# Tuning an antibody Fv against a PPPDE domain protein

The target is a PPPDE domain-containing protein from Chlamydomonadales.

Target sequence: MADGEKVILYVYDLTNGLARSLSPMLLGQQIDAIYHTGVVVGGIEYFFGGGVQRCIAGQTPFGPPLRTVELGVTHLPKDVREELLADLSSRFTPQDYNLTSKNCNHFSSAWTELLTGNPIPVSGQGGEDDGTEHKLLQ

Starting Fv, numbered sequentially along each chain: VH: QVQLVQSGAEVKKPGASVKVSCKASGYTFTDYNINWVRQAPGQGLEWMGDIITLLGVPQYDKKFQGRVTMTRDTSISTAYMELSRLRSDDTAVYYCARSDPYGTSGGAFDVWGQGTTVTVSS VL: DIQMTQSPSFLSASVGDRVTITCRASQGIMNFLAWYQQKPEKAPKRLIYAASYLQSGVPSRFSGSGSGTEFTLTISSLQPEDFATYYCQQGYSRSRTFGQGTKLEIK

Every structure and binding change here is computed by a model rather than measured.

## The VL aromatics and VH CDR3

What happens with VL F32Y/Y53E, when F32 lies against target G49, Q53 and P61, and Y53 covers target T93, P94 and Q95?

Computed binding goes down sharply, and the starting design remains the parent, the base for further substitutions. The variant cannot be placed reliably on the target, so its contacts are unknown. The added hydroxyl may crowd VL 32, or glutamate may be a poor partner for the target's proline.

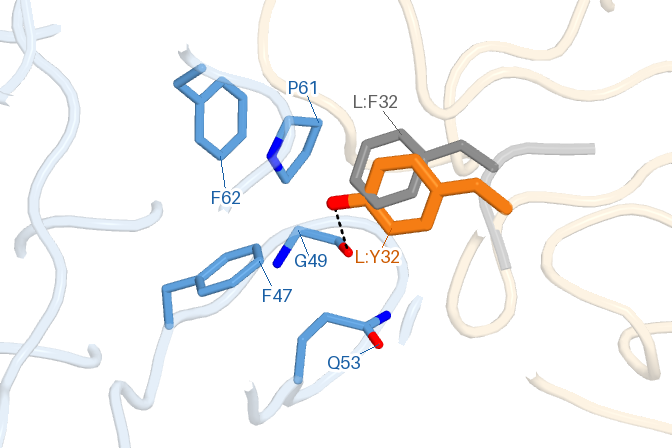
VL F32Y near target G49, Q53 and P61, with the old side chain in gray, the new in orange and the target in blue. Here and below, any dashes link polar atoms that lie close in one sampled model; the text follows the consensus of the predictions, so the two can differ.

How does VH G103S/T104G fare, given that G103 grazes target G49 and G50, while T104 touches target Y97 and shares a backbone hydrogen bond with G50?

Predicted binding is about the same, and the parent stays. Both new residues bond to target G50 through their backbones, and VH 104 gives up target Y97. Elsewhere, VH P101 meets target L99 and VL M30 meets target C55. The main-chain bond evidently needs no threonine side chain.

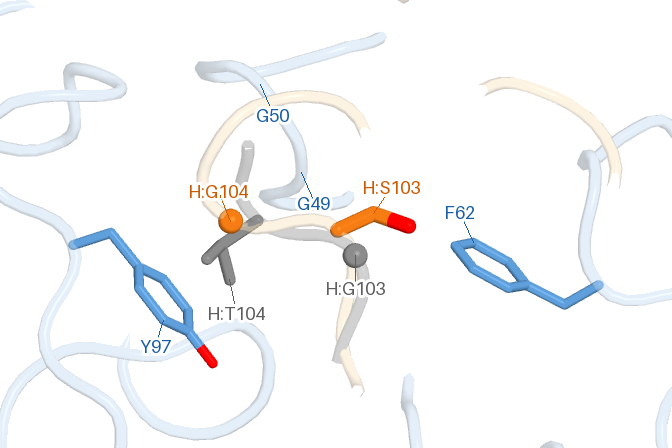
VH G103S/T104G beside target G49, G50, F62 and Y97.

What follows from VL Y53R/Y92L, which replaces the ring over target T93, P94 and Q95 and another resting on target P61?

The variant is predicted to bind far more weakly and is dropped. No trustworthy pose emerges. Aromatic rings stack well on proline, so losing these pairings is a plausible cause, though the substitutions cannot be judged separately.

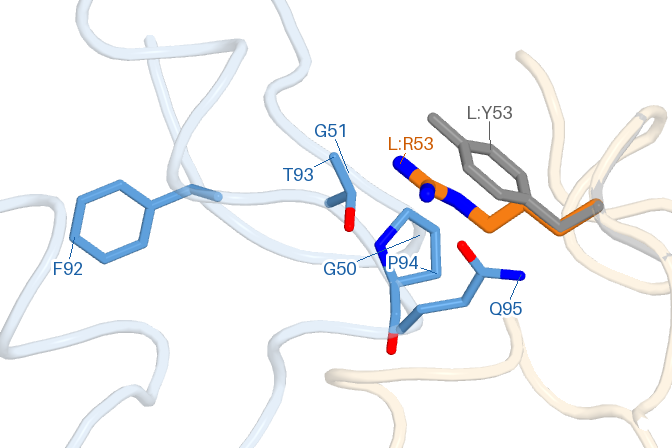
VL Y53R, overlaid on the parent's pose, near target T93, P94 and Q95.

VH D100 only brushes target Y97, while VL Y53 spans target T93 to Q95. What does VH D100V with VL Y53T do?

Computed binding holds roughly level, so the parent is kept. VH V100 has no lasting contact, VL T53 still reaches target P94 and Q95, and VH L54 picks up target L27. A ring at VL 53 may thus be dispensable, unless the VH substitution masks a loss.

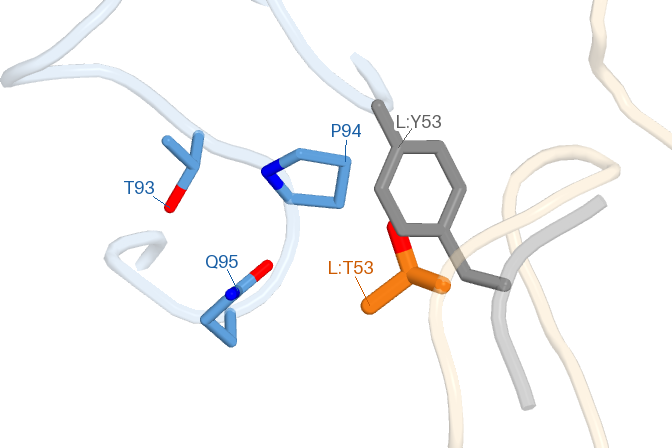
VL Y53T against target T93, P94 and Q95.

## VH CDR2 and the contacts around target G50

What comes of VH G56L with VL N31T, where G56 skims target L26 and L27, and N31 hydrogen-bonds to target Q53 and the G50 backbone?

There is no clear change in predicted binding, and neither substitution is kept. VL T31 preserves the hydrogen bonds, suggesting that another small polar residue can do this job, and VH L56 only skims target L26. New contacts from VH L54, VH L55 and VL M30 to target L27, S23 and C55, respectively, bring no net benefit.

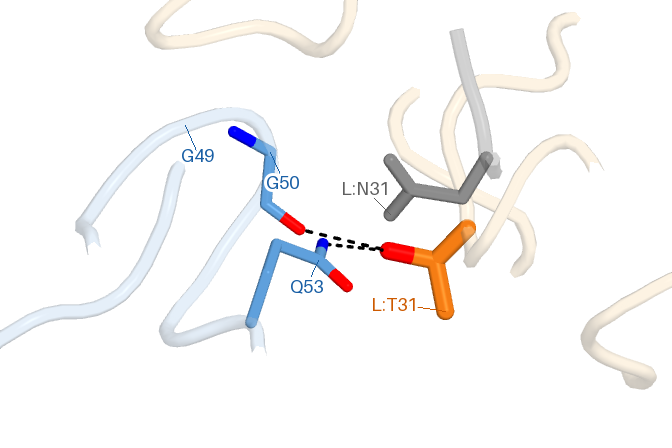
VL N31T beside target G49, G50 and Q53.

VH V57 rests on target L18, and VL Y53 on target T93, P94 and Q95. How does VH V57L with VL Y53G compare?

Computed binding goes down, leaving the parent in place. VH L57 touches target L18 and L22, but VL G53 makes no steady contact. Uncovering the target P94 patch is a likely cost, although the leucine could also contribute.

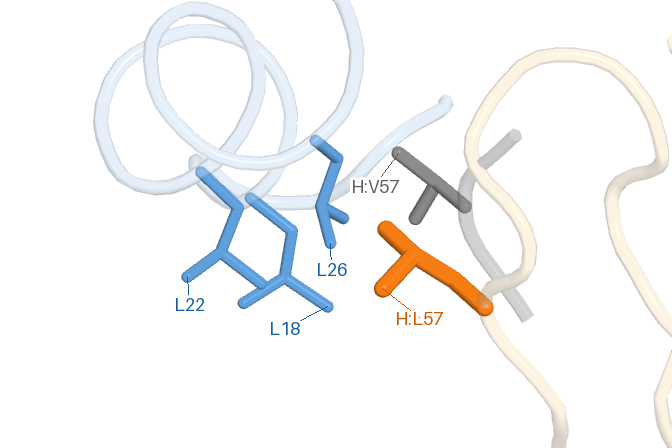
VH V57L near target L18, L22 and L26.

What is the effect of VH S105E alone, at a serine with no steady hold on the target?

This design is predicted to bind more weakly and is set aside. The glutamate just reaches target G50 and P94. Neither offers a positive charge, so in this parent the carboxylate may lose some water without compensation.

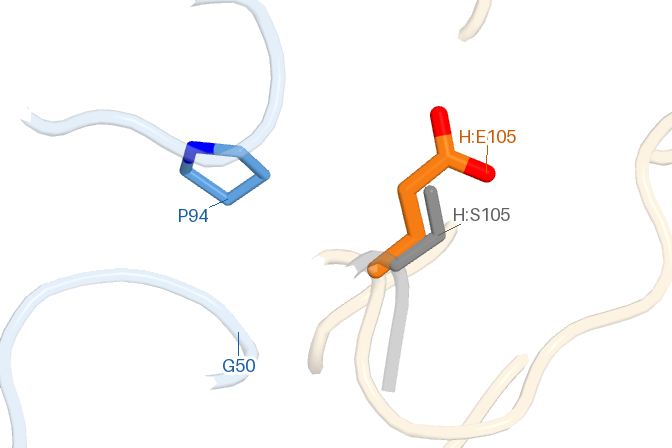
VH S105E near target G50 and P94.

What does VH V57G do, removing the side chain that leans on target L18?

Computed binding falls, and the parent keeps its valine. Glycine retains only a faint touch on target L18. With no other substitution involved, the loss points to useful hydrophobic packing at VH 57, though added loop flexibility may matter too.

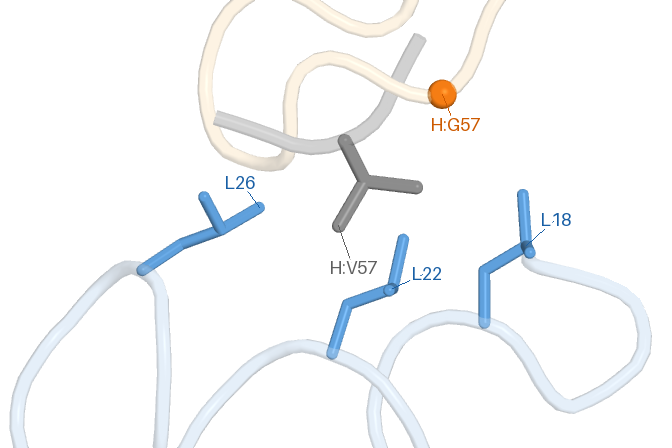
VH V57G with target L18, L22 and L26.

How does VH V57I/T104G turn out, with V57 sitting on target L18, and T104 touching target Y97 while bonding to the G50 backbone?

Computed binding goes up, and this variant becomes the parent. VH I57 contacts target L18 and L22, VH G104 keeps the backbone bond while releasing target Y97, and VL M30 gains target C55. Isoleucine keeps valine's branching near the backbone and adds a carbon, which may suit this leucine-rich surface. T104G was also part of a neutral pair earlier, but no variant isolates either substitution.

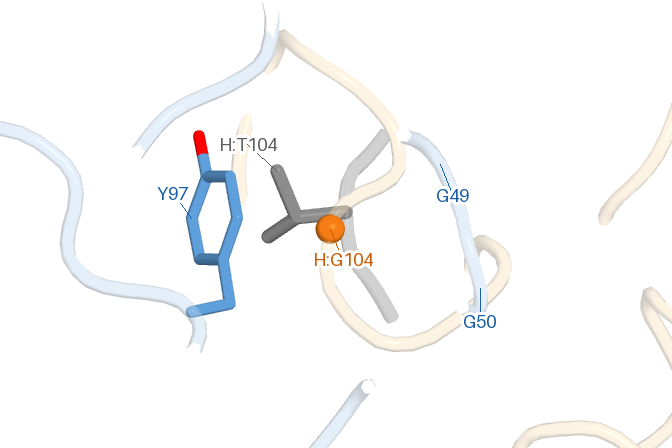
VH T104G beside target G49, G50 and Y97.

## Around target P94

Neither VH S105 nor VH G107 has a stable target contact. What does VH S105E/G107N do to this parent?

The pair is predicted to bind more tightly, and both substitutions are carried forward. VH E105 lightly touches target G50 and P94, while VH N107 makes no steady contact. VH I57 trades target L22 for A19, and VH Y102 gains target N103. The new residues' own contacts do not explain the gain. Since S105E alone lowered computed binding in the earlier parent, N107 or the inherited substitutions may change how the loop sits.

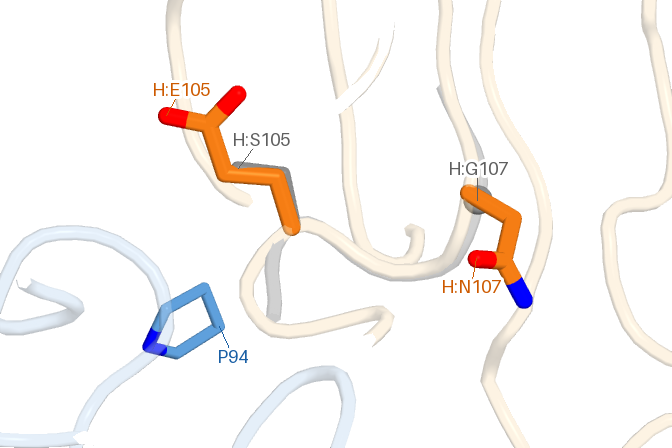
VH S105E/G107N near target P94.

What happens when VL Y53W puts a larger ring where tyrosine covers target T93, P94 and Q95?

Predicted binding scarcely moves, so tyrosine stays. Tryptophan touches the same residues, and VH Y102 adds target L136. Tyrosine probably already covers the useful part of this patch.

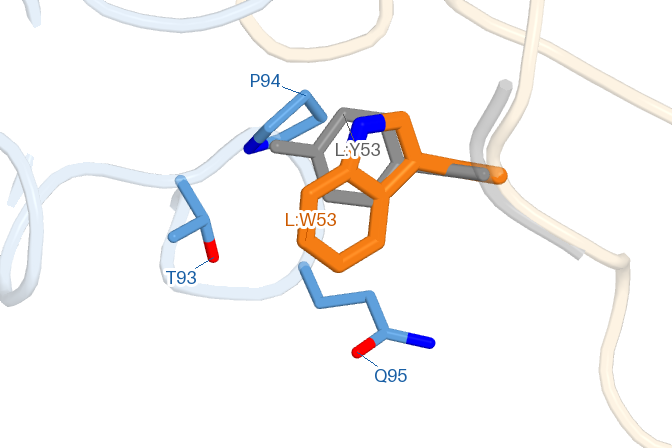
VL Y53W over target T93, P94 and Q95.

## VH loops by the target's leucines

What results from VH Q59W/G103N, where Q59 grazes target L14 and L18, and G103 now shares a backbone hydrogen bond with target G50?

Computed binding drops, and the parent is unchanged. VH N103 keeps the bond and meets target F62, while VH W59 only brushes target N16. The tryptophan may lack a hydrophobic partner, or asparagine may strain the loop; this round cannot tell which.

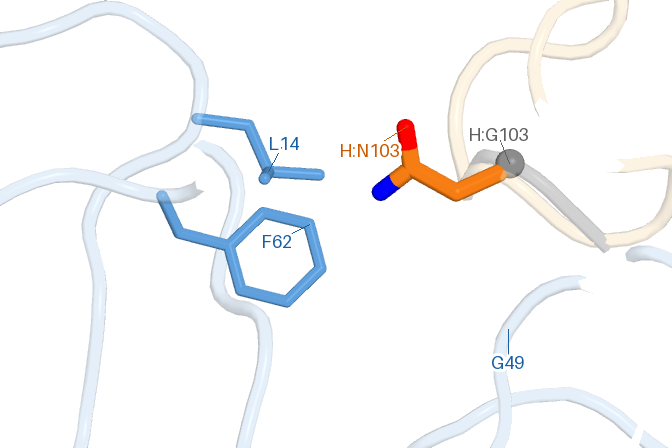
VH G103N near target L14, G49 and F62.

VH L54 makes only glancing contact with target L27 and H134. How does VH L54N fare?

It is predicted to bind more weakly, and leucine is retained. Asparagine still grazes target L27 but loses H134. Such light contacts explain little, though a polar amide may be a poorer neighbour for the target's leucine.

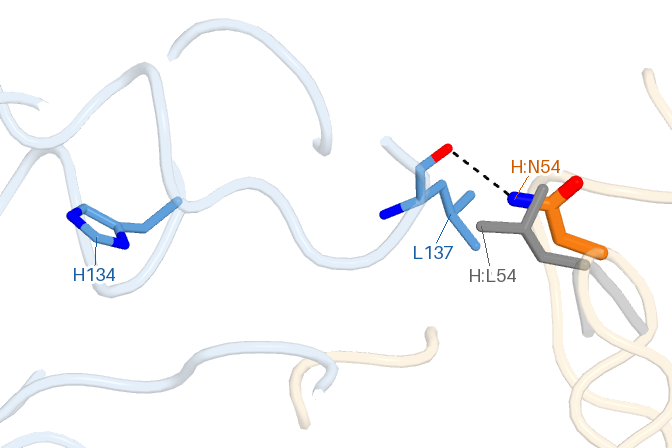
VH L54N near target H134 and L137.

What about VH I57M, at the isoleucine nestled against target L18 and A19?

Computed binding goes down steeply, and the substitution is discarded. Methionine keeps target L18 but loses A19. VH P101 and Y102 also lose target L99 and N103, respectively, while VH D100 gains a hydrogen bond to target Y97. Hydrophobicity alone seems insufficient: a compact, branched residue may seat VH in a way that flexible methionine does not.

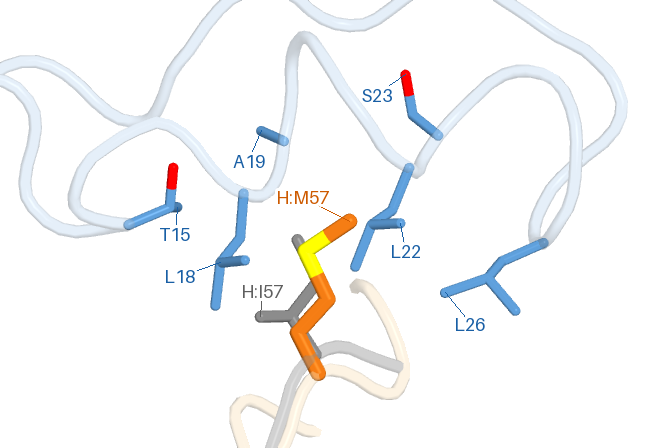
VH I57M among target T15, L18, A19 and L22.

## VH CDR3 by target I34, Y97 and L99

What does VH P101L do, at a proline lying against target L99?

The variant is predicted to bind more tightly and takes over as the parent. Leucine keeps target L99 and also reaches target I34. The gain belongs to this substitution alone, probably because the longer side chain bridges these hydrophobic residues, though freeing the backbone from proline may help.

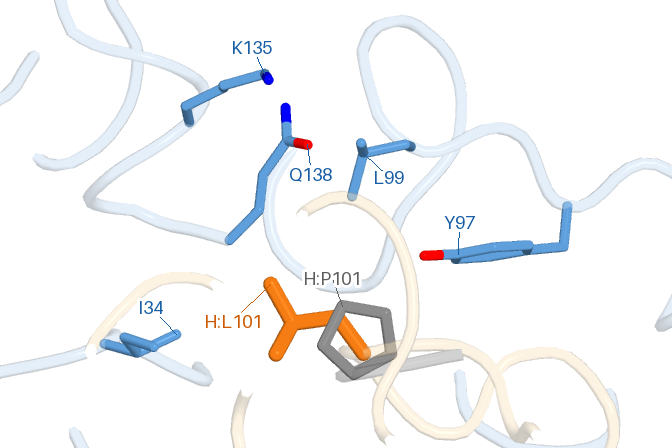
VH P101L with target I34, Y97 and L99.

VH G104 bonds to the backbone of target G50, and VL Y49 rests on target P94. What follows from VH G104F with VL Y49F?

Predicted binding is much weaker, so the parent stands. VH F104 keeps the bond and presses against target F48, Y97, N103 and C104, while VL F49 touches target P94 and Q95. However, VH I52, I57 and L101 lose target I34, T15 and L99, respectively. The bulky ring may lever VH away from its other contacts, although the missing VL hydroxyl could share the blame.

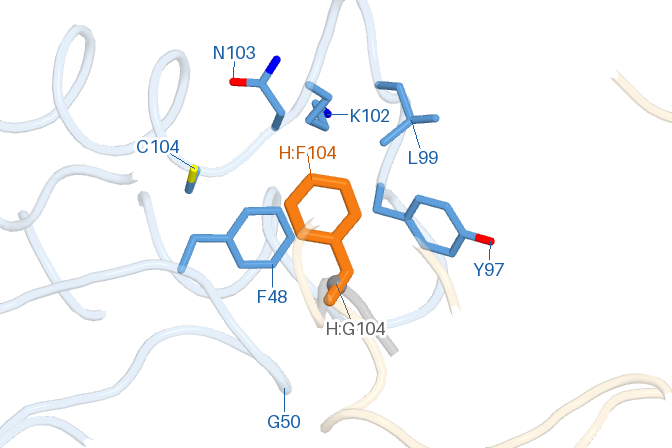
VH G104F among target F48, G50, Y97, N103 and C104.

How does VH Y102F with VL Y92K compare, when Y102 sits among target L14, I34, Y97, L99, N103 and C104, and Y92 lies on target P61?

Computed binding goes down, and the pair is not adopted. Both new residues keep the old partners. VL M30 and F32 gain target P61, while VH I52 loses target I34. These shifts give no clear explanation. The VH tyrosine's hydroxyl may matter, or lysine may suit the target's proline less well than a ring does.

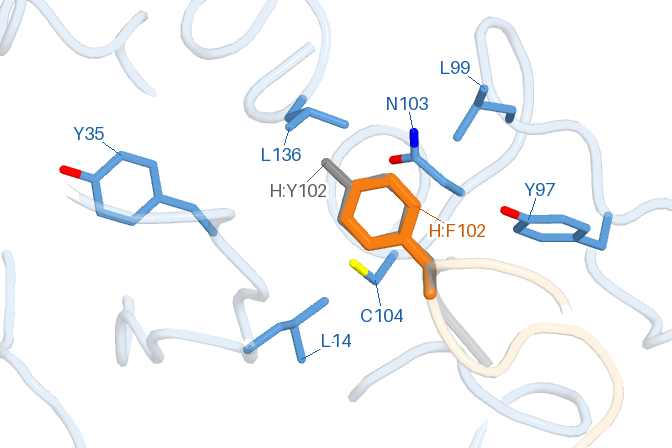
VH Y102F among target L14, Y97, L99, N103 and C104.

## The whole interface

The best design carries VH V57I/P101L/T104G/S105E/G107N with VL unchanged, and is predicted to bind far more tightly than the start, with a confidently modelled interface.

Its sequence: VH: QVQLVQSGAEVKKPGASVKVSCKASGYTFTDYNINWVRQAPGQGLEWMGDIITLLGIPQYDKKFQGRVTMTRDTSISTAYMELSRLRSDDTAVYYCARSDLYGGEGNAFDVWGQGTTVTVSS VL: DIQMTQSPSFLSASVGDRVTITCRASQGIMNFLAWYQQKPEKAPKRLIYAASYLQSGVPSRFSGSGSGTEFTLTISSLQPEDFATYYCQQGYSRSRTFGQGTKLEIK

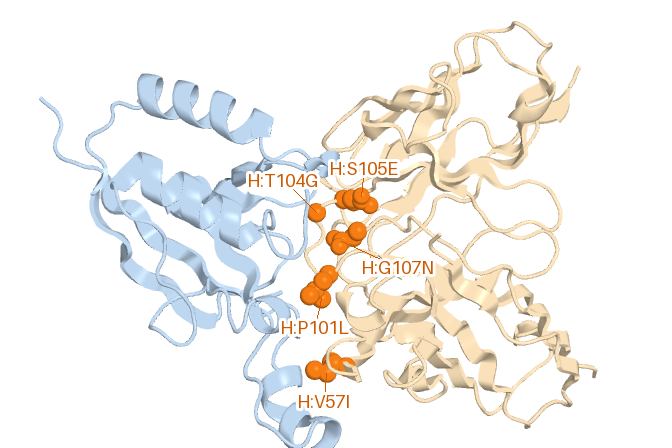
The final complex, with the target in pale blue, the binder in pale orange and the side chains that differ from the start as orange spheres.

The predictions favor a binder that covers the target's hydrophobic surface with well-fitted VH side chains. Isoleucine is the preferred residue at VH 57, against target T15, L18 and A19, while VH I52 and L55 cover target I34. Leucine at VH 101 bridges target I34 and L99, beside the extensively packed VH Y102. Glycines at VH 103 and 104 suffice for backbone bonds to target G50. VH E105 and N107 are favored as a pair, probably for indirect reasons.

In VL, the predictions favor a small hydrogen-bonding residue at 31 for target G50 and Q53, flanked by nonpolar M30 and F32. They also favor keeping VL Y92 on target P61, and VL Y49 and Y53 on target P94, though 53 accepts tryptophan and apparently threonine.

They argue against glycine or methionine at VH 57, asparagine at VH 54, and VH S105E alone in the starting design. With less certainty, since these came in pairs, they disfavor a bulky ring at VH 104, glycine or a charge at VL 53, and loss of the ring at VL 92. Extra contacts at one position are a poor guide to computed binding when others are lost across the interface.